Interviewer: The target is an Apea-like HEPN domain-containing protein from Betaproteobacteria: MAFNAMYGGETDAGERSRVMSCVRRNMSERAAVRVLRQSTKSVDQILAIPPANLLLNRWDPKFRAASQRCAALYRNKAETAVGRLAGVAGVLYQIRCNLLHGSKDPRNERDRMLVKESLVVLNALLPELEAALV

The starting antibody Fv has heavy (HC) and light (LC) chains, each numbered sequentially: VH: DVQLQESGPSLVKPSQTLSLTCSVTGDFITRHGWSWIRKFPGNRLEYMGYVSQKGKAIYNPSLKSRISITRDTSKNQYYLDLNSVTTEDTATYYCANLTLDYWGQGTLVTVSA VL: DIVLTQSPATLSVTPGNSVSLSCRASQSIRNNLHWYQQKSHESPRLLIKYANTLESGIPSRFRGRGRGTRFRLSINSVETEDFGMYFCQQDIGEIDTFGGGTKLEIK

The predicted pose of the binder on its target:
């Protein structure tokens, strides 16, 4: 089930890689472009400050590294539309991990923005991914 | 800023091949998919097909036996070939990006004996 | 093929008045409907994407609505530069299709 594959348990870079690979394997170029076209504003808001791995100390050099690599993939104009969208999926994975560990406060404005904008992106992404998996 | 410009003959005889070039400036053609669209007299628009970022072409089934869309990444150009034309292929031909946000100016091609 | 049917074919209006144009799809296209304007001697210009999202640089007097099979484009207080052809387009299928167009002309 595509939702469950993207909603895997928190472990390591392997889970992020599996989410990103799901997008790469199943999304057509046109579908990826449709998702990006609908979600660019939301992605840009999220990536103004790429989400941290909140299980790490803020002084850890890996504190934002995974989200920064995913953001770079999204911003790379030489990358395919599908590859850029895989980067977006990797960032959404980090936000989901942070929410599941209780690291986010719904009264915090940044946390509300991250939830709100992530839902905009997911609402564009999931119908296309589900259609591709049928 | 991306700009597209169509070029090719304005007059083609029936049964010949209509060949058009779209020159793209302001970005590399490998970064996007690219489309051909035509507008018939009477204002009917027809999507003809596209070439993907990976160079694969997808065609409107109504044209599939006659159409070829290709590209040359070294020239930053992509092409339309339409075989066995008839007077019903008289139209203004446009190149555009995959999502039809950016269009060329269009070129009128008349098919006449 | 997904057929888009636009109505009316021609719409005559005095500048300052408001108009509404219809586009119907032969099957559900969710919100994958886009509106274009084409003036004489110009290429089509994207006005509205995804049924209701105004493209950058397009005046706010243009508004799109609809989902599924029924869509409308509204123009509040038509201006003289608004006259021309209007097309709807869908991109949910592998091959895009266009409506037959509505000609907006001065009354």
């Amino acid at each position: 089930m595509a939702f469950n594959a993207m909603y895997g348990g928190e472990t390591d870079a392997g889970e992020r890689s599996r989410v990103m690979s799901c997008v790469r394997r199943n999304m057509s170029e046109r579908a990826a472009v449709r998702v990006l076209r609908q979600s660019t504003k939301s992605v840009d808001q999220i990536l103004a400050i790429p989400p941290a791995n909140l299980l790490l100390n803020r002084w850890d050099p890996k504190f934002r590294a995974a989200s920064q690599r995913c953001a770079a993939l999204y911003r790379n104009k030489a990358e395919t539309a599908v590859g850029r969208l895989a980067g977006v999926a990797g960032v959404l994975y980090q936000i989901r991990c942070n929410l599941l560990h209780g690291s986010k406060d719904p009264r915090n404005e940044r946390d509300r923005m991250l939830v709100k904008e992530s839902l905009v992106v997911l609402n564009a992404l999931l119908p296309e991914l589900e259609a591709a998996l049928v | 800023d991306v700009q597209l410009q169509e070029s090719g003959p304005s007059l083609v005889k029936p049964s010949q091949t209509l060949s058009l070039t779209c020159s793209v400036t302001g970005d590399f053609i490998t970064r996007h998919g690219w489309s051909w669209i035509r507008k018939f007299p009477g204002n009917r628009l027809e999507y003809m097909g596209y070439v993907s970022q990976k160079g694969k072409a997808i065609y409107n089934p109504s044209l599939k036996s006659r159409i070829s869309i290709t590209r040359d990444t070294s020239k930053n150009q992509y092409y339309l070939d339409l075989n066995s034309v008839t007077t019903e292929d008289t139209a203004t031909y446009y190149c555009a990006n995959l999502t039809l946000d950016y269009w060329g100016q269009g070129t009128l091609v008349t098919v006449s004996a | 093929d997904i057929v888009l049917t636009q109505s009316p074919a021609t719409l005559s209006v005095t500048p300052g008045n408001s108009v509404s144009l219809s586009c119907r799809a032969s099957q559900s296209i969710r919100n994958n409907l886009h509106w274009y304007q084409q003036k004489s001697h110009e290429s089509p210009r994207l006005l509205i994407k995804y049924a209701n999202t105004l493209e950058s640089g397009i005046p706010s007097r243009f508004r799109g609505r609809g989902r599924g099979t029924r869509f409308r484009l509204s123009i509040n207080s038509v201006e003289t530069e608004d006259f021309g052809m209007y097309f709807c387009q869908q991109d949910i299928g592998e091959i895009d299709t266009f409506g037959g167009g509505t000609k907006l002309e001065i009354k």

Designer: All the structures and binding changes here are computed predictions, not measurements.

Interviewer: The first trial combines HC T99S, LC R30N and LC G93R. What happens?

Designer: HC T99 rests against target V33 and R37, LC R30 forms a salt bridge with target E128, and LC G93 has a backbone hydrogen bond to target R30. The variant ranks far lower than the start, which remains the running best. It has no reliable modelled pose, so the lost methyl, the lost charge and the added bulk are all suspects.

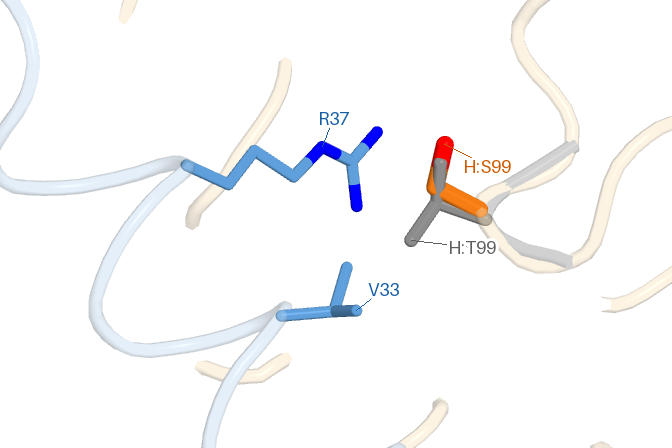
HC T99S is overlaid on the earlier pose near target V33 and R37, with the old side chain gray, the new one orange and target residues blue. Throughout, dashed lines are the polar contacts of just the one model drawn; some don't hold up in repeat predictions, and the text doesn't count them.

Interviewer: What about HC Q53L, T99R and D101E?

Designer: HC Q53 makes backbone hydrogen bonds with target E29 and A81 and lies against T80. HC T99 touches target V33 and R37, and HC D101 pairs with that arginine. The set is strongly disfavored by the calculation, and its placement is uncertain. Leucine's side chain cannot hydrogen-bond, and a new arginine could repel target R37.

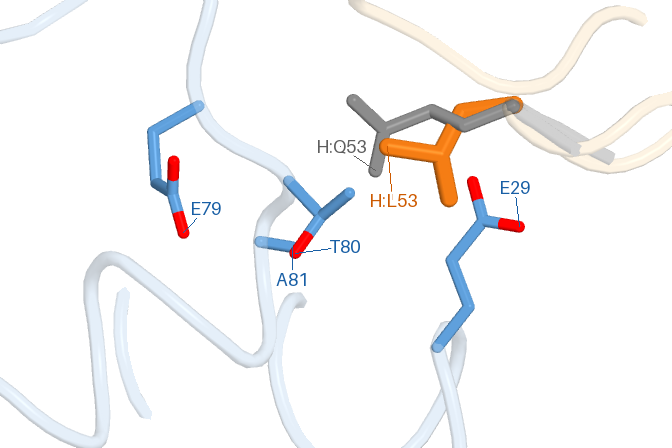
HC Q53L is overlaid on the earlier pose beside target E29, E79, T80 and A81.

Interviewer: And HC F28K with LC N32A and I92L?

Designer: HC F28 has no consistent target contact, while both LC residues only graze target R34. Even so, this scores far below the start and yields no dependable pose. Those faint contacts don't explain the drop.

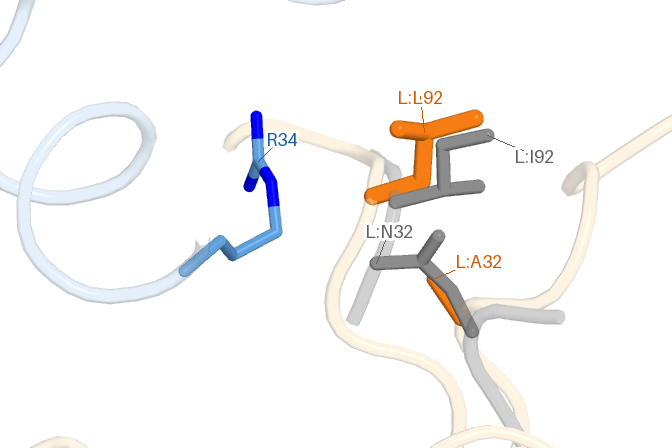
LC I92L and N32A are shown with target R34.

Interviewer: How does HC Q53E fare with LC N31I?

Designer: HC Q53 holds target E29, T80 and A81, and LC N31 brushes target Q38. The pair is predicted to weaken binding greatly, leaving the geometry unclear. Glutamate would remove a hydrogen-bond donor and bring negative charge near target E29, though the isoleucine may share the blame.

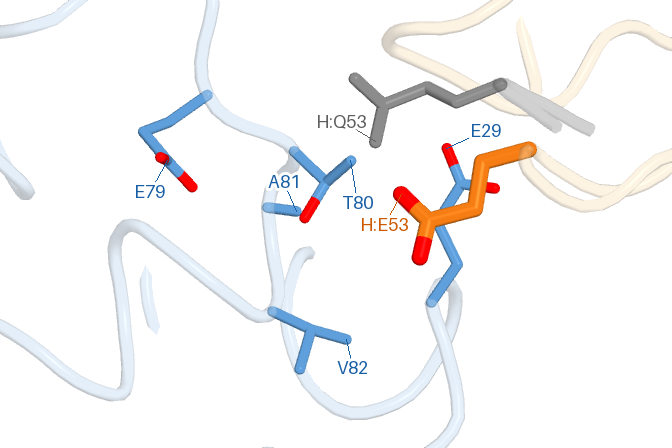
HC Q53E is shown with target E29, E79, T80, A81 and V82.

Interviewer: What do HC S52D and T99Y do?

Designer: HC S52 lightly touches target E29, and HC T99 sits against target V33 and R37. This ranks far lower, so the start stays. With no trustworthy pose, I can only infer that aspartate repels target E29 or that tyrosine is too large for the space.

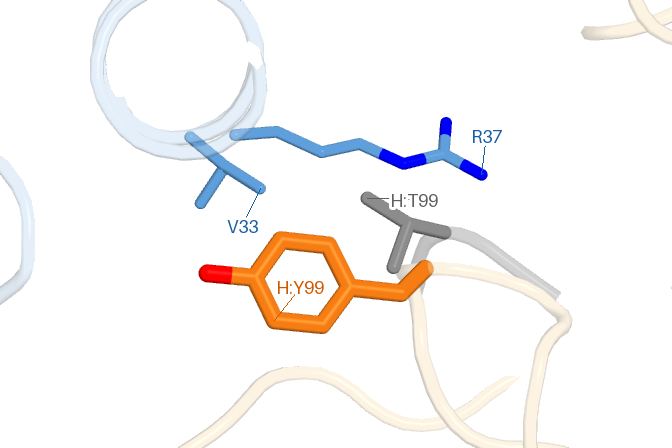
HC T99Y is superimposed on the earlier pose near target V33 and R37.

Interviewer: How about LC T53Q with G93K?

Designer: LC T53 makes no lasting contact, and LC G93 has its backbone hydrogen bond to target R30. The pair ranks higher and becomes the running best.

LC Q53 now skims target Q38, and LC K93 only grazes target R30 and R34. The backbone bonds from LC positions 91 and 93 to target R30 are gone, but LC E94 settles against that arginine. The benefit may come from a rearranged loop, though neither mutation can be credited alone.

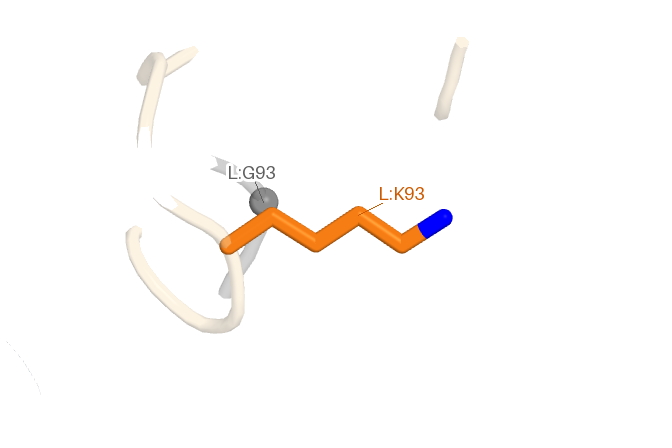
LC G93K is shown with no target residue close enough to be drawn.

Interviewer: On that background, what about HC L98F with LC I92L and D96F?

Designer: HC L98 lies against target R30 and V33, LC I92 now has a backbone hydrogen bond to target R34, and LC D96 forms a salt bridge with target R30. The variant scores far below the running best and cannot be placed reliably. Adding two rigid rings around target R30 might crowd it.

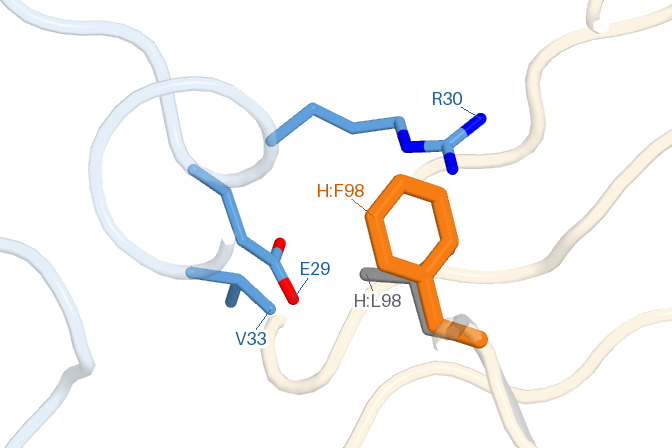
HC L98F is overlaid on the earlier pose beside target E29, R30 and V33.

Interviewer: And HC D101S with LC N31P and D96E?

Designer: HC D101 and LC D96 form salt bridges with target R37 and R30, respectively, and LC N31 hydrogen-bonds to target Q38. These mutations are predicted to impair binding severely, and no clear pose emerges. Serine removes a charge, proline constrains the backbone, and glutamate lengthens an acid's reach. Any of these could matter.

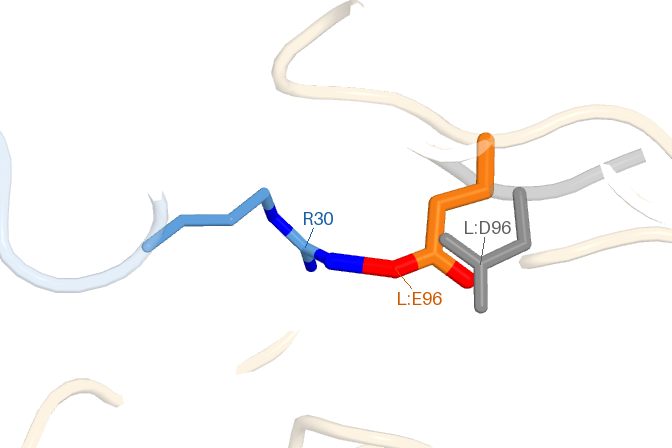
LC D96E is shown with target R30.

Interviewer: What does LC Y50F do alone?

Designer: This CDR-L2 tyrosine hydrogen-bonds to the backbone of target R34 and leans on R37 and Q38. Phenylalanine is favored by the calculation and joins the running best.

Its ring lies against target R34, R37 and Q38. The tyrosine's hydrogen bond disappears, as does the one between LC N31 and target Q38. Burying a hydroxyl means stripping water from it, and here that may cost more than its bond repays.

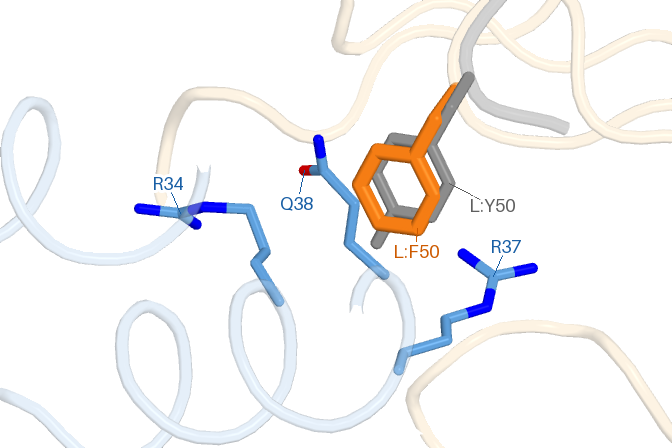
LC Y50F is shown with target R34, R37 and Q38.

Interviewer: What follows from HC S52F and D101S with LC Q53N?

Designer: HC S52 and LC Q53 make glancing contact with target E29 and Q38, respectively, while HC D101 pairs with target R37. The combination ranks far lower, with no convincing pose. Both trials containing HC D101S fall sharply, which suggests the salt bridge matters, although neither isolates it.

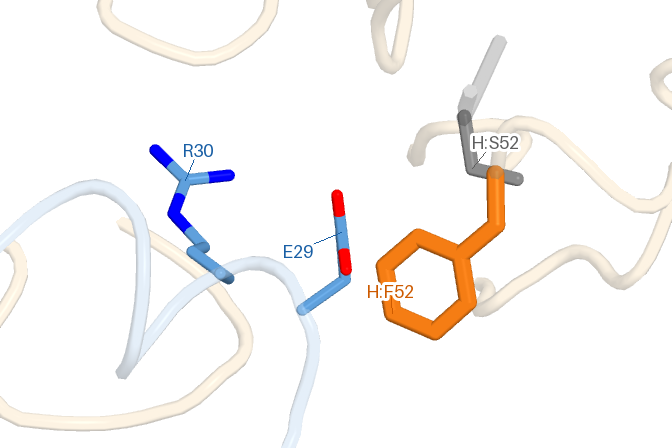
HC S52F is shown with target E29 and R30.

Interviewer: How about HC L98N and LC N32D?

Designer: HC L98 contacts target R30 and V33, and LC N32 just reaches target R34 and E128. The pair is heavily disfavored by the calculation, and its contacts are unresolved. Asparagine may be too polar beside target V33, or the new aspartate may repel target E128.

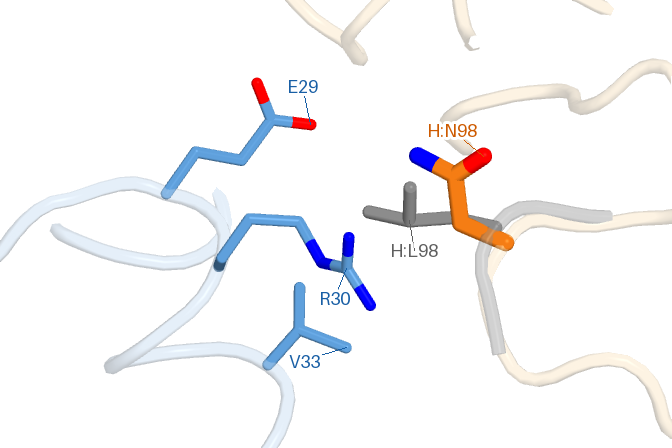
HC L98N is superimposed on the earlier pose near target E29, R30 and V33.

Interviewer: And HC L98M by itself?

Designer: It replaces the same CDR-H3 leucine against target R30 and V33, and ranks about level, so the running best keeps leucine. Methionine retains those contacts and also reaches target E29. A flexible hydrophobic chain seems to be tolerated, but the extra contact brings no evident gain.

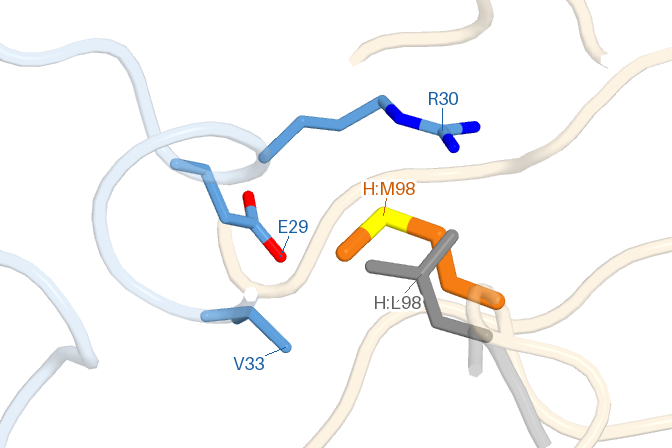
HC L98M is shown with target E29, R30 and V33.

Interviewer: What about HC L98F with LC N32F and F50V?

Designer: HC L98 meets target R30 and V33, LC N32 skims target R34 and E128, and LC F50 covers target R34, R37 and Q38. This scores far below the running best, without a credible pose. Valine probably cannot cover what the ring does, and the new phenylalanines may not fit.

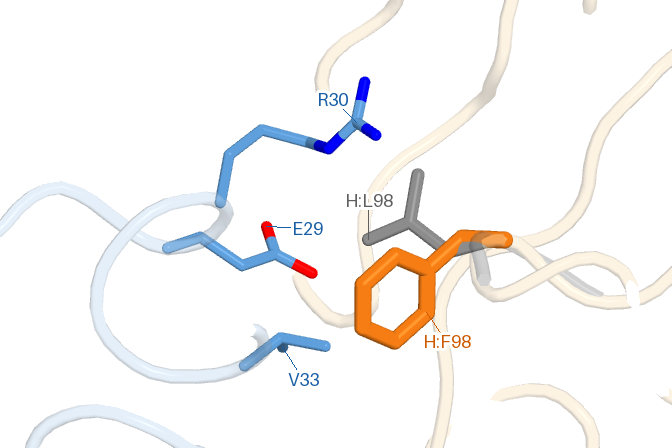
HC L98F is laid over the earlier pose with target E29, R30 and V33.

Interviewer: How do HC R31H and L98M fare with LC D96L?

Designer: HC R31 rests on target K77, HC L98 touches target R30 and V33, and LC D96 has its salt bridge to target R30. The set is predicted to strengthen binding and becomes the running best.

HC H31 contacts target K77 and A78. HC M98 lies against target E29 and R30, with a backbone hydrogen bond to the latter. Target R30 also meets LC L96, gains a hydrogen bond with HC Y47 and a salt bridge with LC E94, and loses contact with HC Y50. Plausibly, the leucine supplies a nonpolar surface while another acid takes over the charge pairing. Since methionine alone is neutral, the gain likely needs at least one of the other mutations.

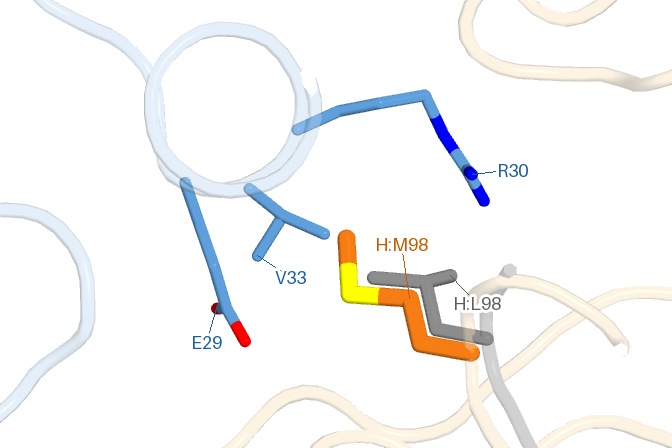
HC L98M appears beside target E29, R30 and V33.

Interviewer: What happens with LC F50Y on this background?

Designer: LC F50 sits against target R34, R37 and Q38. Restoring tyrosine ranks lower, so phenylalanine stays. The hydrogen bond to the backbone of target R34 returns, and the ring still meets R37 and Q38. This supports the inference that the hydroxyl costs more than it contributes.

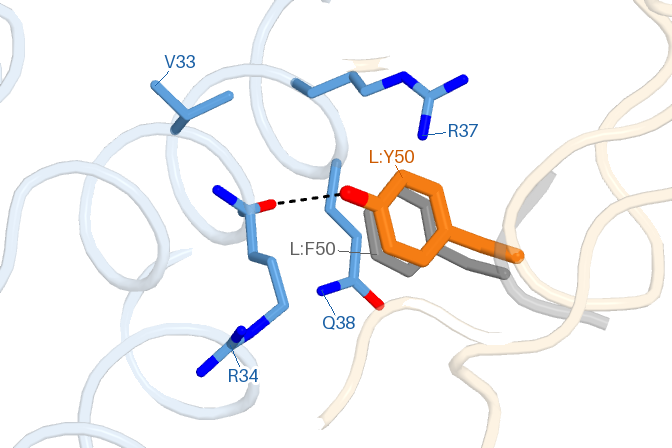
LC F50Y is shown with target V33, R34, R37 and Q38.

Interviewer: And LC I92L alone?

Designer: LC I92 has a backbone hydrogen bond to target R34. Predicted binding is essentially unchanged, and isoleucine stays. Leucine keeps that bond, which probably depends little on side-chain branching. The earlier drops involving LC I92L therefore more likely come from the accompanying mutations.

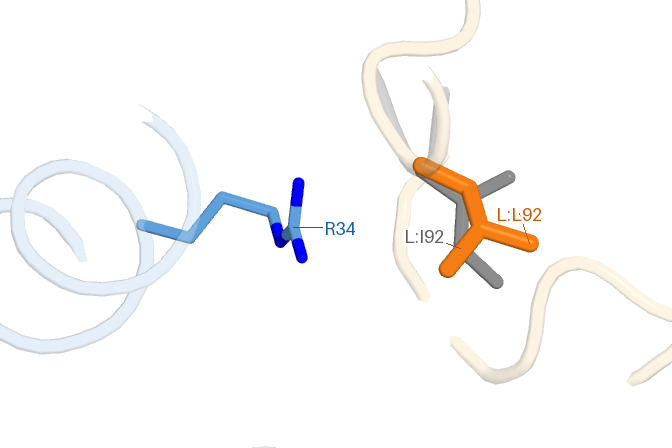
LC I92L is shown with target R34.

Interviewer: Which design is best overall?

Designer: The one carrying HC R31H and L98M with LC Y50F, T53Q, G93K and D96L. It ranks far higher than the start, with moderate confidence in its predicted interface: VH: DVQLQESGPSLVKPSQTLSLTCSVTGDFITHHGWSWIRKFPGNRLEYMGYVSQKGKAIYNPSLKSRISITRDTSKNQYYLDLNSVTTEDTATYYCANMTLDYWGQGTLVTVSA VL: DIVLTQSPATLSVTPGNSVSLSCRASQSIRNNLHWYQQKSHESPRLLIKFANQLESGIPSRFRGRGRGTRFRLSINSVETEDFGMYFCQQDIKEILTFGGGTKLEIK

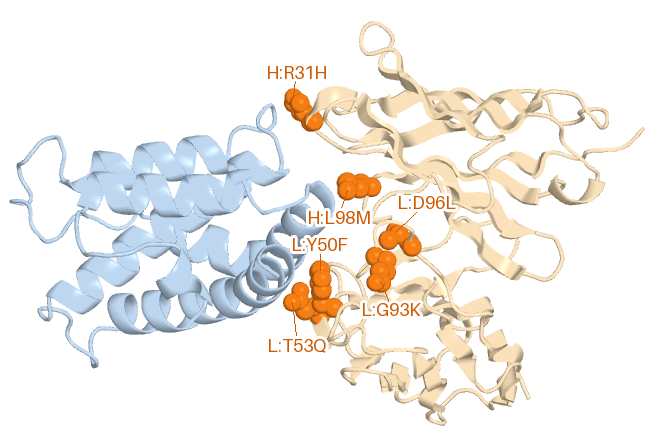
The final complex shows the target in pale blue and the binder in pale orange, with side chains that differ from the start as orange spheres.

Interviewer: What does this target want from a binder?

Designer: The predictions favor surrounding its helical arginines, R30, R34 and R37, with both acids and nonpolar surfaces. HC D101 and LC D91 pair with target R37, and LC E94 with target R30. Beside them, the favored design has phenylalanine rather than tyrosine at LC 50, leucine at LC 96, methionine at HC 98 and a compact threonine at HC 99. Farther out, HC Q53 offers a neutral amide near the backbone of target E79 and A81, HC H31 meets target K77 and A78, and LC R30 pairs with target E128.

The predictions disfavor combinations that put rings at HC 98 or LC 96, put asparagine at HC 98, or replace HC Q53, T99 or D101, though none of those mutations is assessed alone. The clearest single preference is at LC 50, where the plain ring scores above the one that adds a hydrogen bond.